# A minibinder against a Vibrio N-acetyltransferase

The starting design is a 67-residue minibinder that lays its first and fourth helices against a helical surface of an N-acetyltransferase from Vibrio. All structures and binding outcomes here are computed predictions, not laboratory measurements.

Target sequence: MILETPRLLLRTWKPTDFDAFVQMNLTPEVMRFFPSTLTPMQSVESARRLSEELDKQGWGMWAVECKQTHQFVGMVGLQQRLAEDGILDTHFVEVVWRLQQAFWGQGLAPEAASAAITYAFAQLPFDTIYSLTALSNLPSQRVMQKIGMHNTEKDFQHPKLGADSPLSWHCLYKLTKSQWLSSRRS

Starting binder sequence: DRNEELFEVLFRIFVRMYKEKFEKLSPEQIEKVRKEFREKFLGYISSGGLNDEVLRSLFNFGNEFKP

The predicted pose of the binder on its target:
Amino acid sequence: MILETPRLLLRTWKPTDFDAFVQMNLTPEVMRFFPSTLTPMQSVESARRLSEELDKQGWGMWAVECKQTHQFVGMVGLQQRLAEDGILDTHFVEVVWRLQQAFWGQGLAPEAASAAITYAFAQLPFDTIYSLTALSNLPSQRVMQKIGMHNTEKDFQHPKLGADSPLSWHCLYKLTKSQWLSSRRS
Amino acid sequence: DRNEELFEVLFRIFVRMYKEKFEKLSPEQIEKVRKEFREKFLGYISSGGLNDEVLRSLFNFGNEFKP
């Protein structure tokens, strides 16, 4: 499935995206709110799995391409999370983004994430979409706010990070389909 | 060909992962490593495709070759 915005294509992955994704995930500034950068092996494994999942079910984590330059901008989409992950007591869908640093400050993450949310509420049986990040990740929280999500005020310690990690505490934002429909009223 | 494009990308990533080793190789030695990497890649594609275990085996080949 391909989603189109004024400046972006959210599309299936192609081999050349893997190299760009490897380089993006080696970039310390891009990964500063994660425990570490990813090795090239970890990135290729991730891209392969995300690409296979997207091809199989028609939605998921899209490769994002700039329409004007055909450059790989980053990864944006929807990720299913399991109750077994320890974040919520139920399965849920998270909207996720990670862009190459060269594409920051241009409103591209909100543009792409809004397209993914619109697809999810229009085409998929989800009533609520979530997003989560480290408390210190203010740039991503601003994106969450720009795309209409609301802070749940239910901060939590990420189950896969040590309690002493400076990244341990996370915020949780959500958007219900009702809220999304109300915001679209003309 | 998608498999050929994928091979080229994976080999480029592989070379970067082992940059210091590759800097010590002659052009002839590099071609030998490329050929071996290609044989492994094609073997995995023909036997069921690429999964995480296969990718790890393919990239860990870099620990096996010597300058």

On binder helix 1, E5, L6 and V9 gather around target P15, while R12 and R16 form salt bridges with target D19. Binder I13 meets target V22, and binder M17 meets target P40. On helix 4, D52, L55, R56 and F59 follow the target from nonpolar M41 and V44 to charged E45, R48 and R49.

Each trial mutates the parent sequence, meaning the best design so far, and is compared with it. Mutations always refer to the binder.

## The two contact helices

Binder L10 grazes target V44, and binder F59 rests on target M41 and V44. How does L10R with F59M rate as a change to predicted binding?

Very harmful, most likely, and the variant cannot be placed reliably on the target. Arginine brings a charge toward a nonpolar patch, while methionine replaces a broad ring with a flexible chain. Either could spoil the fit.

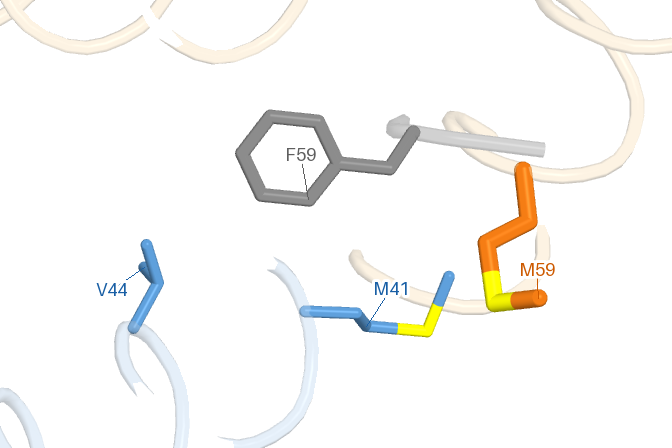
F59M near target M41 and V44, with the variant laid onto the parent's pose, the old side chain in gray, the new one in orange and target residues in blue. In every panel, a dashed line is a polar contact in that particular model; some don't hold up in repeat predictions, and the text doesn't count them.

Binder E5 lies against target P15, and binder R16 pairs with target D19. Does E5W with R16N reduce predicted binding?

Yes, it reduces it sharply, leaving no dependable picture of the complex. Asparagine is short and neutral, so it cannot replace arginine's salt bridge. That loss is a plausible cause, though the bulky tryptophan may also contribute.

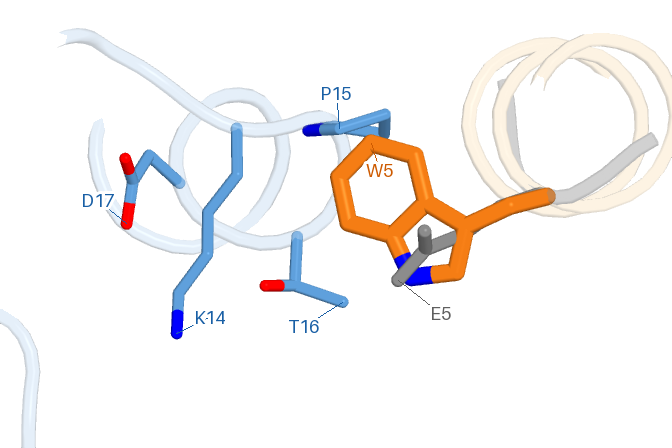
E5W, overlaid on the parent's pose, beside target K14, P15, T16 and D17.

Binder L6 also touches target P15, and binder R12 forms a salt bridge with target D19. Is L6G with R12M predicted to help or hurt?

It hurts badly in the prediction, and the binder's position becomes uncertain. Glycine removes a packing side chain and tends to loosen a helix, while methionine removes a positive charge. The trial cannot separate these possible costs.

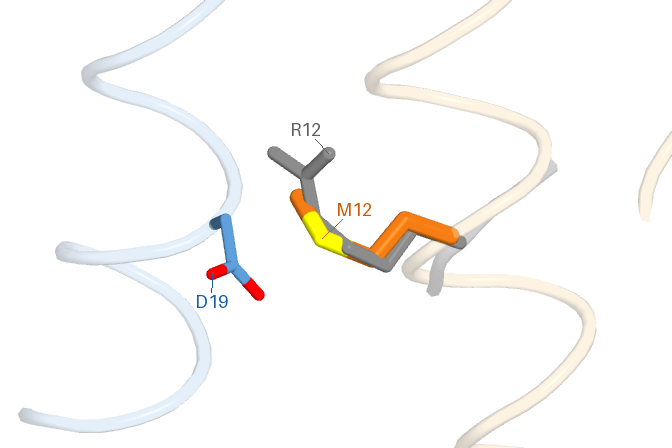
R12M beside target D19.

## Around target V22

Binder I13 sits against target V22. What is the expected outcome of I13V relative to the parent sequence?

Binding is likely to be greatly impaired, and no trustworthy arrangement emerges. Valine is only one carbon smaller than isoleucine, and it is the sole change. This suggests that even a conservative substitution can upset the nonpolar fit here.

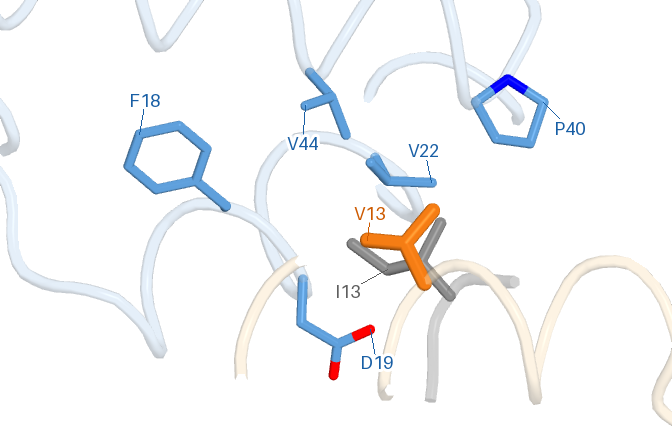
I13V among target F18, D19, V22, P40 and V44.

Binder D52 forms salt bridges with target R48 and R49 but also lies against the like-charged target E45. How does D52V rate when combined with I13A, which trims the side chain touching target V22?

Harmful to predicted binding, most likely, with the new contacts unresolved. Alanine may leave a gap, and valine gives up aspartate's attractions along with its repulsion. The setback is smaller than with I13V alone, which the contacts do not explain.

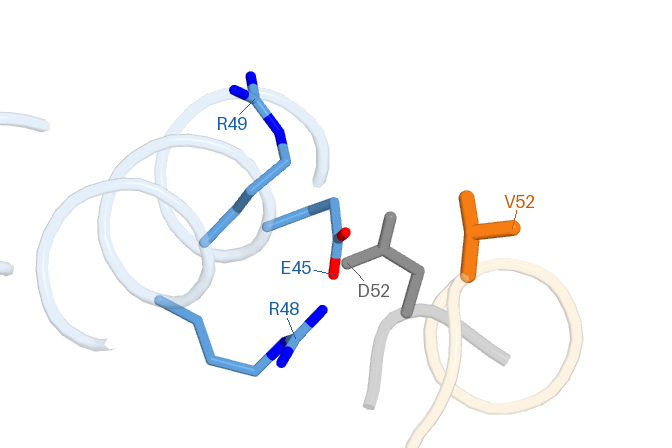
D52V near target E45, R48 and R49.

## Along helix 4

Binder R56 leans on target M41 and pairs with target E45, while binder F59 covers target M41 and V44. Does R56K with F59L reduce predicted binding?

Yes, it reduces it, and the bound geometry is uncertain. Lysine keeps the charge and leucine stays nonpolar, so chemical class alone seems insufficient. Arginine's reach, phenylalanine's flat surface or both may matter.

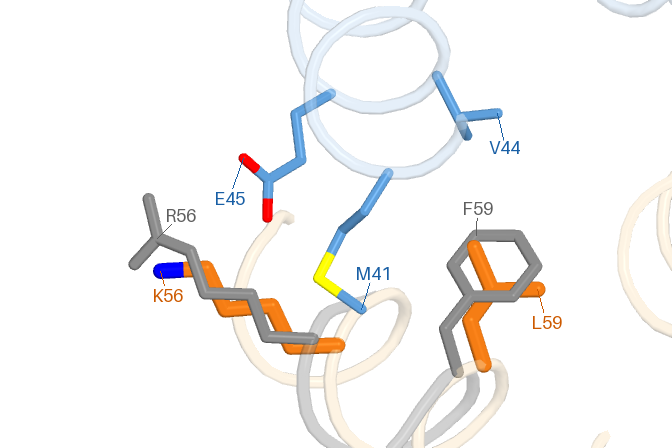
R56K and F59L facing target M41, V44 and E45.

Binder L55 nestles against target V44, E45 and R48, next to the salt bridge between binder R56 and target E45. Does L55V with R56W help or hurt?

It is predicted to hurt a great deal, and the variant has no reliable placement. Valine is shorter than leucine and less suited to a helix, while tryptophan adds bulk and cannot form the salt bridge. Packing and charge pairing may both suffer.

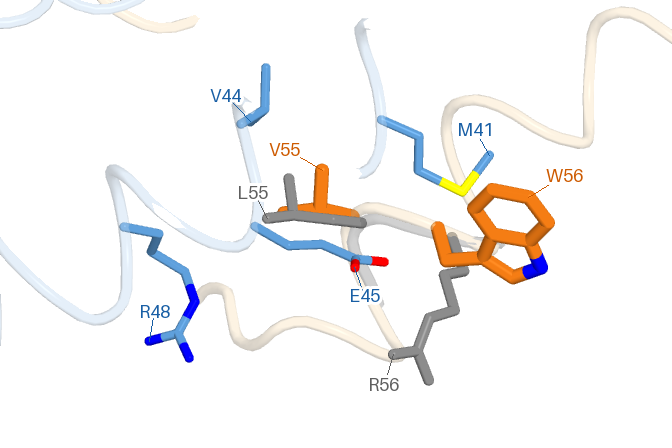
L55V and R56W, laid onto the parent's pose, with target M41, V44, E45 and R48.

Binder D52 pairs with target R48 and R49, and binder F59 lies over target M41 and V44. What outcome is expected from D52S with F59R?

Binding is likely to be much weaker than for the parent sequence, and the new contacts cannot be assigned. Serine lacks the charge that complements the target's arginines, and the new arginine would face a nonpolar surface. Either mismatch could be responsible.

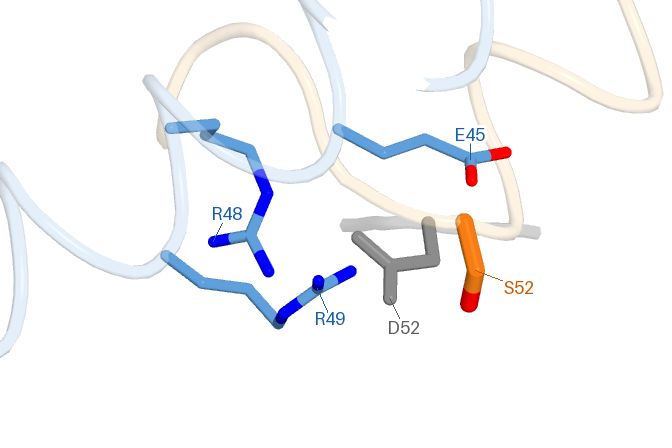
D52S, superimposed on the parent's pose, near target E45, R48 and R49.

Binder E5 touches target P15, while binder D52 faces target E45, R48 and R49. How does replacing both acids, through E5F and D52N, rate for predicted binding?

Strongly harmful, most likely, with no well-defined complex. Asparagine keeps roughly the shape of aspartate without its charge, so the result fits a role for the salt bridges at position 52. Phenylalanine at position 5 could also account for the loss.

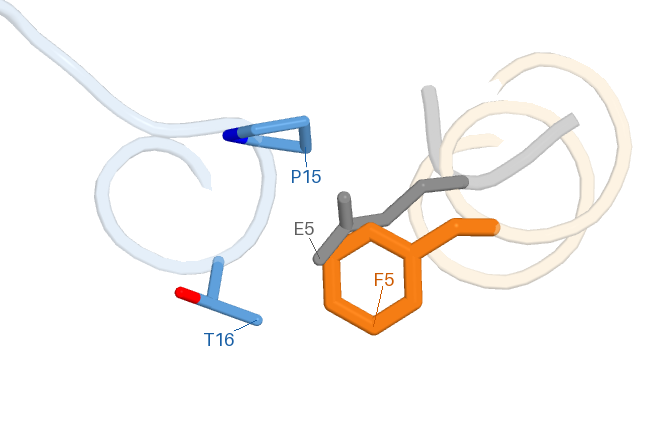
E5F beside target P15 and T16.

## The nonpolar contacts of binder I13 and L55

Does I13Y, which enlarges the binder side chain resting on target V22, reduce predicted binding?

Yes, it reduces it greatly, and where the binder would sit is unclear. Tyrosine's ring and hydroxyl may be hard to accommodate here. Since valine also fares poorly, the position appears to favor isoleucine's particular size and shape.

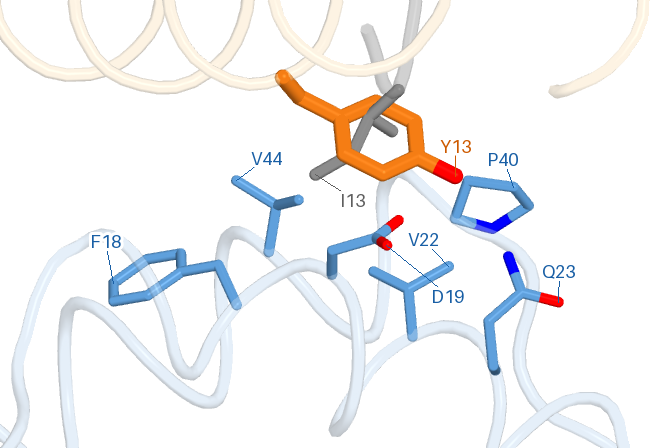
I13Y among target F18, D19, V22, Q23, P40 and V44.

Binder L25 lies in a loop with no lasting target contact, whereas binder L55 meets target V44, E45 and R48. Does L25M with L55Y help or hurt?

It hurts computed binding severely, and the interface cannot be modelled with confidence. Crowding by tyrosine is a reasonable guess because position 55 faces the target, but an effect of methionine on the binder's fold cannot be excluded.

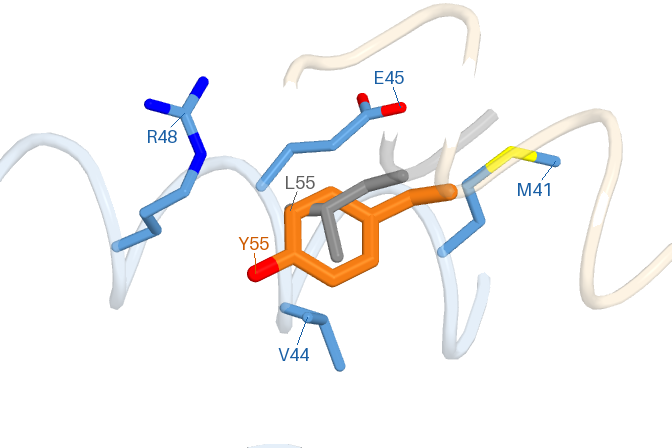
L55Y near target M41, V44, E45 and R48.

Binder L55 and D52 both contact target R48, one through packing and the other through a salt bridge. What is the expected outcome when L55Y is paired with D52S?

Binding is likely impaired relative to the parent sequence, again without a dependable placement. Added bulk and lost charge are both possible causes. Each mutation also appears in a variant that fares worse still, but different partner mutations prevent any conclusion that one offsets the other.

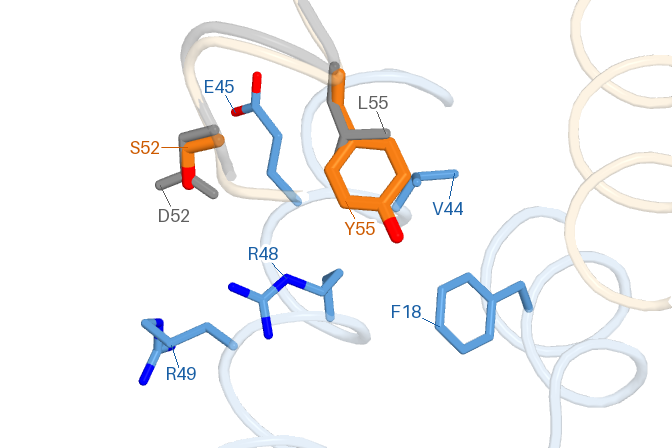
L55Y and D52S with target F18, V44, E45, R48 and R49.

## Helix 4 and the loop before it

Binder N60, on helix 4, only brushes target M41. How does N60V rate as a change to predicted binding?

Neutral, most likely. Valine makes no persistent contact with the target, so there seems to be little interaction to lose or gain through this swap. The starting design remains the parent sequence.

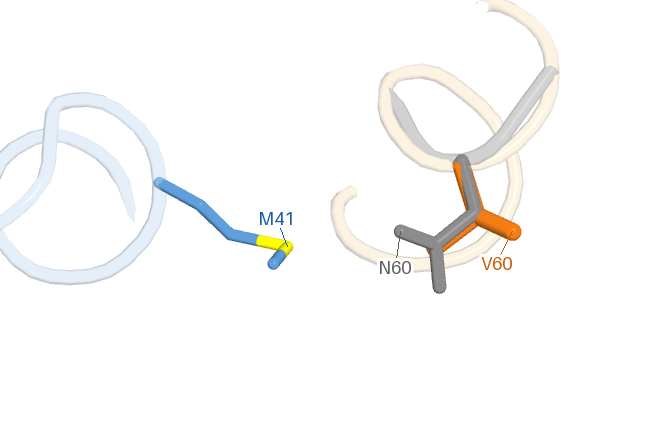
N60V beside target M41.

Binder L50 sits in a loop and makes only glancing contact with target R48. Does L50K reduce predicted binding?

No, it increases it greatly, and L50K is carried into the parent sequence. Binder K50 lies against target E52, forms a salt bridge with it and makes a backbone hydrogen bond to target R48. Elsewhere, binder L10 settles against target V44, and binder D52 no longer presses on target E45.

Lysine's long, positive side chain probably anchors the loop by reaching an acid that leucine cannot pair with. That benefit appears to outweigh the nearby like charge of target K56.

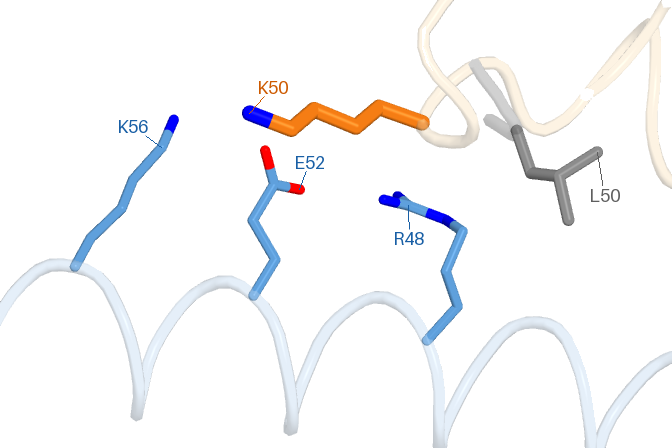
L50K with target R48, E52 and K56.

## Helix 1 beside target P15 and D19

Binder V9 touches target P15 and T16, and binder R12 forms a salt bridge with target D19. Does V9T with R12K help or hurt?

It helps predicted binding, and both mutations are kept alongside L50K. Binder T9 stays against target P15 and touches D19 in place of T16. Binder K12 preserves the salt bridge and also rests against target D19.

Threonine resembles valine in shape but is more polar, which may suit a neighboring acid, while lysine may fit more snugly than arginine. Neither mutation is tried alone, so the gain belongs to the pair.

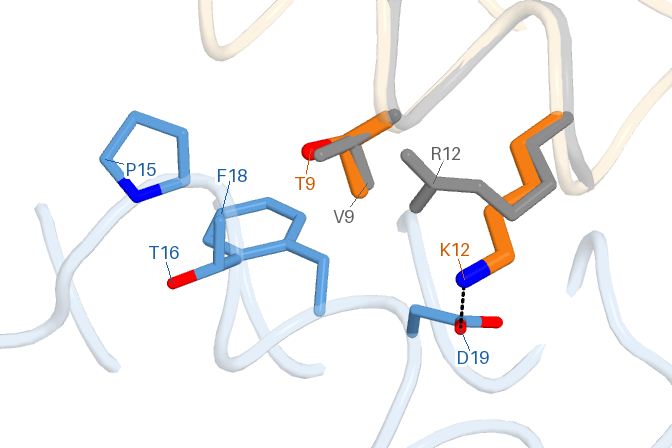
V9T and R12K near target P15, T16, F18 and D19.

## The whole interface

The best design overall carries V9T, R12K and L50K. It is predicted to bind far better than the starting design, and its interface is modelled with confidence.

Final binder sequence: DRNEELFETLFKIFVRMYKEKFEKLSPEQIEKVRKEFREKFLGYISSGGKNDEVLRSLFNFGNEFKP

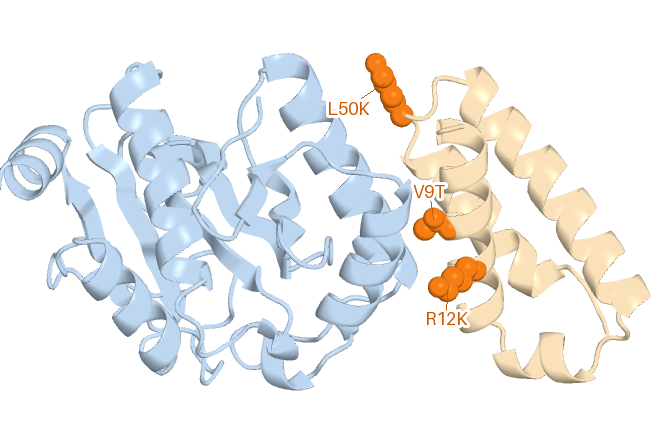
The final complex, with the target in pale blue, the binder in pale orange and the side chains changed by V9T, R12K and L50K as orange spheres.

What does this target want from a binder?

On helix 1, the predictions favor positive side chains facing target D19, supplied by binder K12 and R16, with the small, polar T9 alongside. Binder R2, E5, L6 and T9 surround target P15. Nonpolar binder L10 and M17 meet target V44 and P40, respectively. Isoleucine is preferred at position 13, where it rests on target F18 and D19 in the final model.

In the loop, the predictions favor lysine at position 50 to pair with target E52, the clearest gain from a single mutation. On helix 4, they favor keeping nonpolar L55 and aromatic F59 over the patch around target V44, acidic D52 opposite target R48, and basic R56 opposite target E45. Support for these helix 4 residues comes from paired mutations, so their individual importance is less certain.

The predictions argue against shrinking or enlarging binder I13. They also disfavor combinations that remove salt bridges, put glycine in helix 1, introduce large aromatic rings at binder positions 5, 55 or 56, or point arginine at the nonpolar surface around target V44.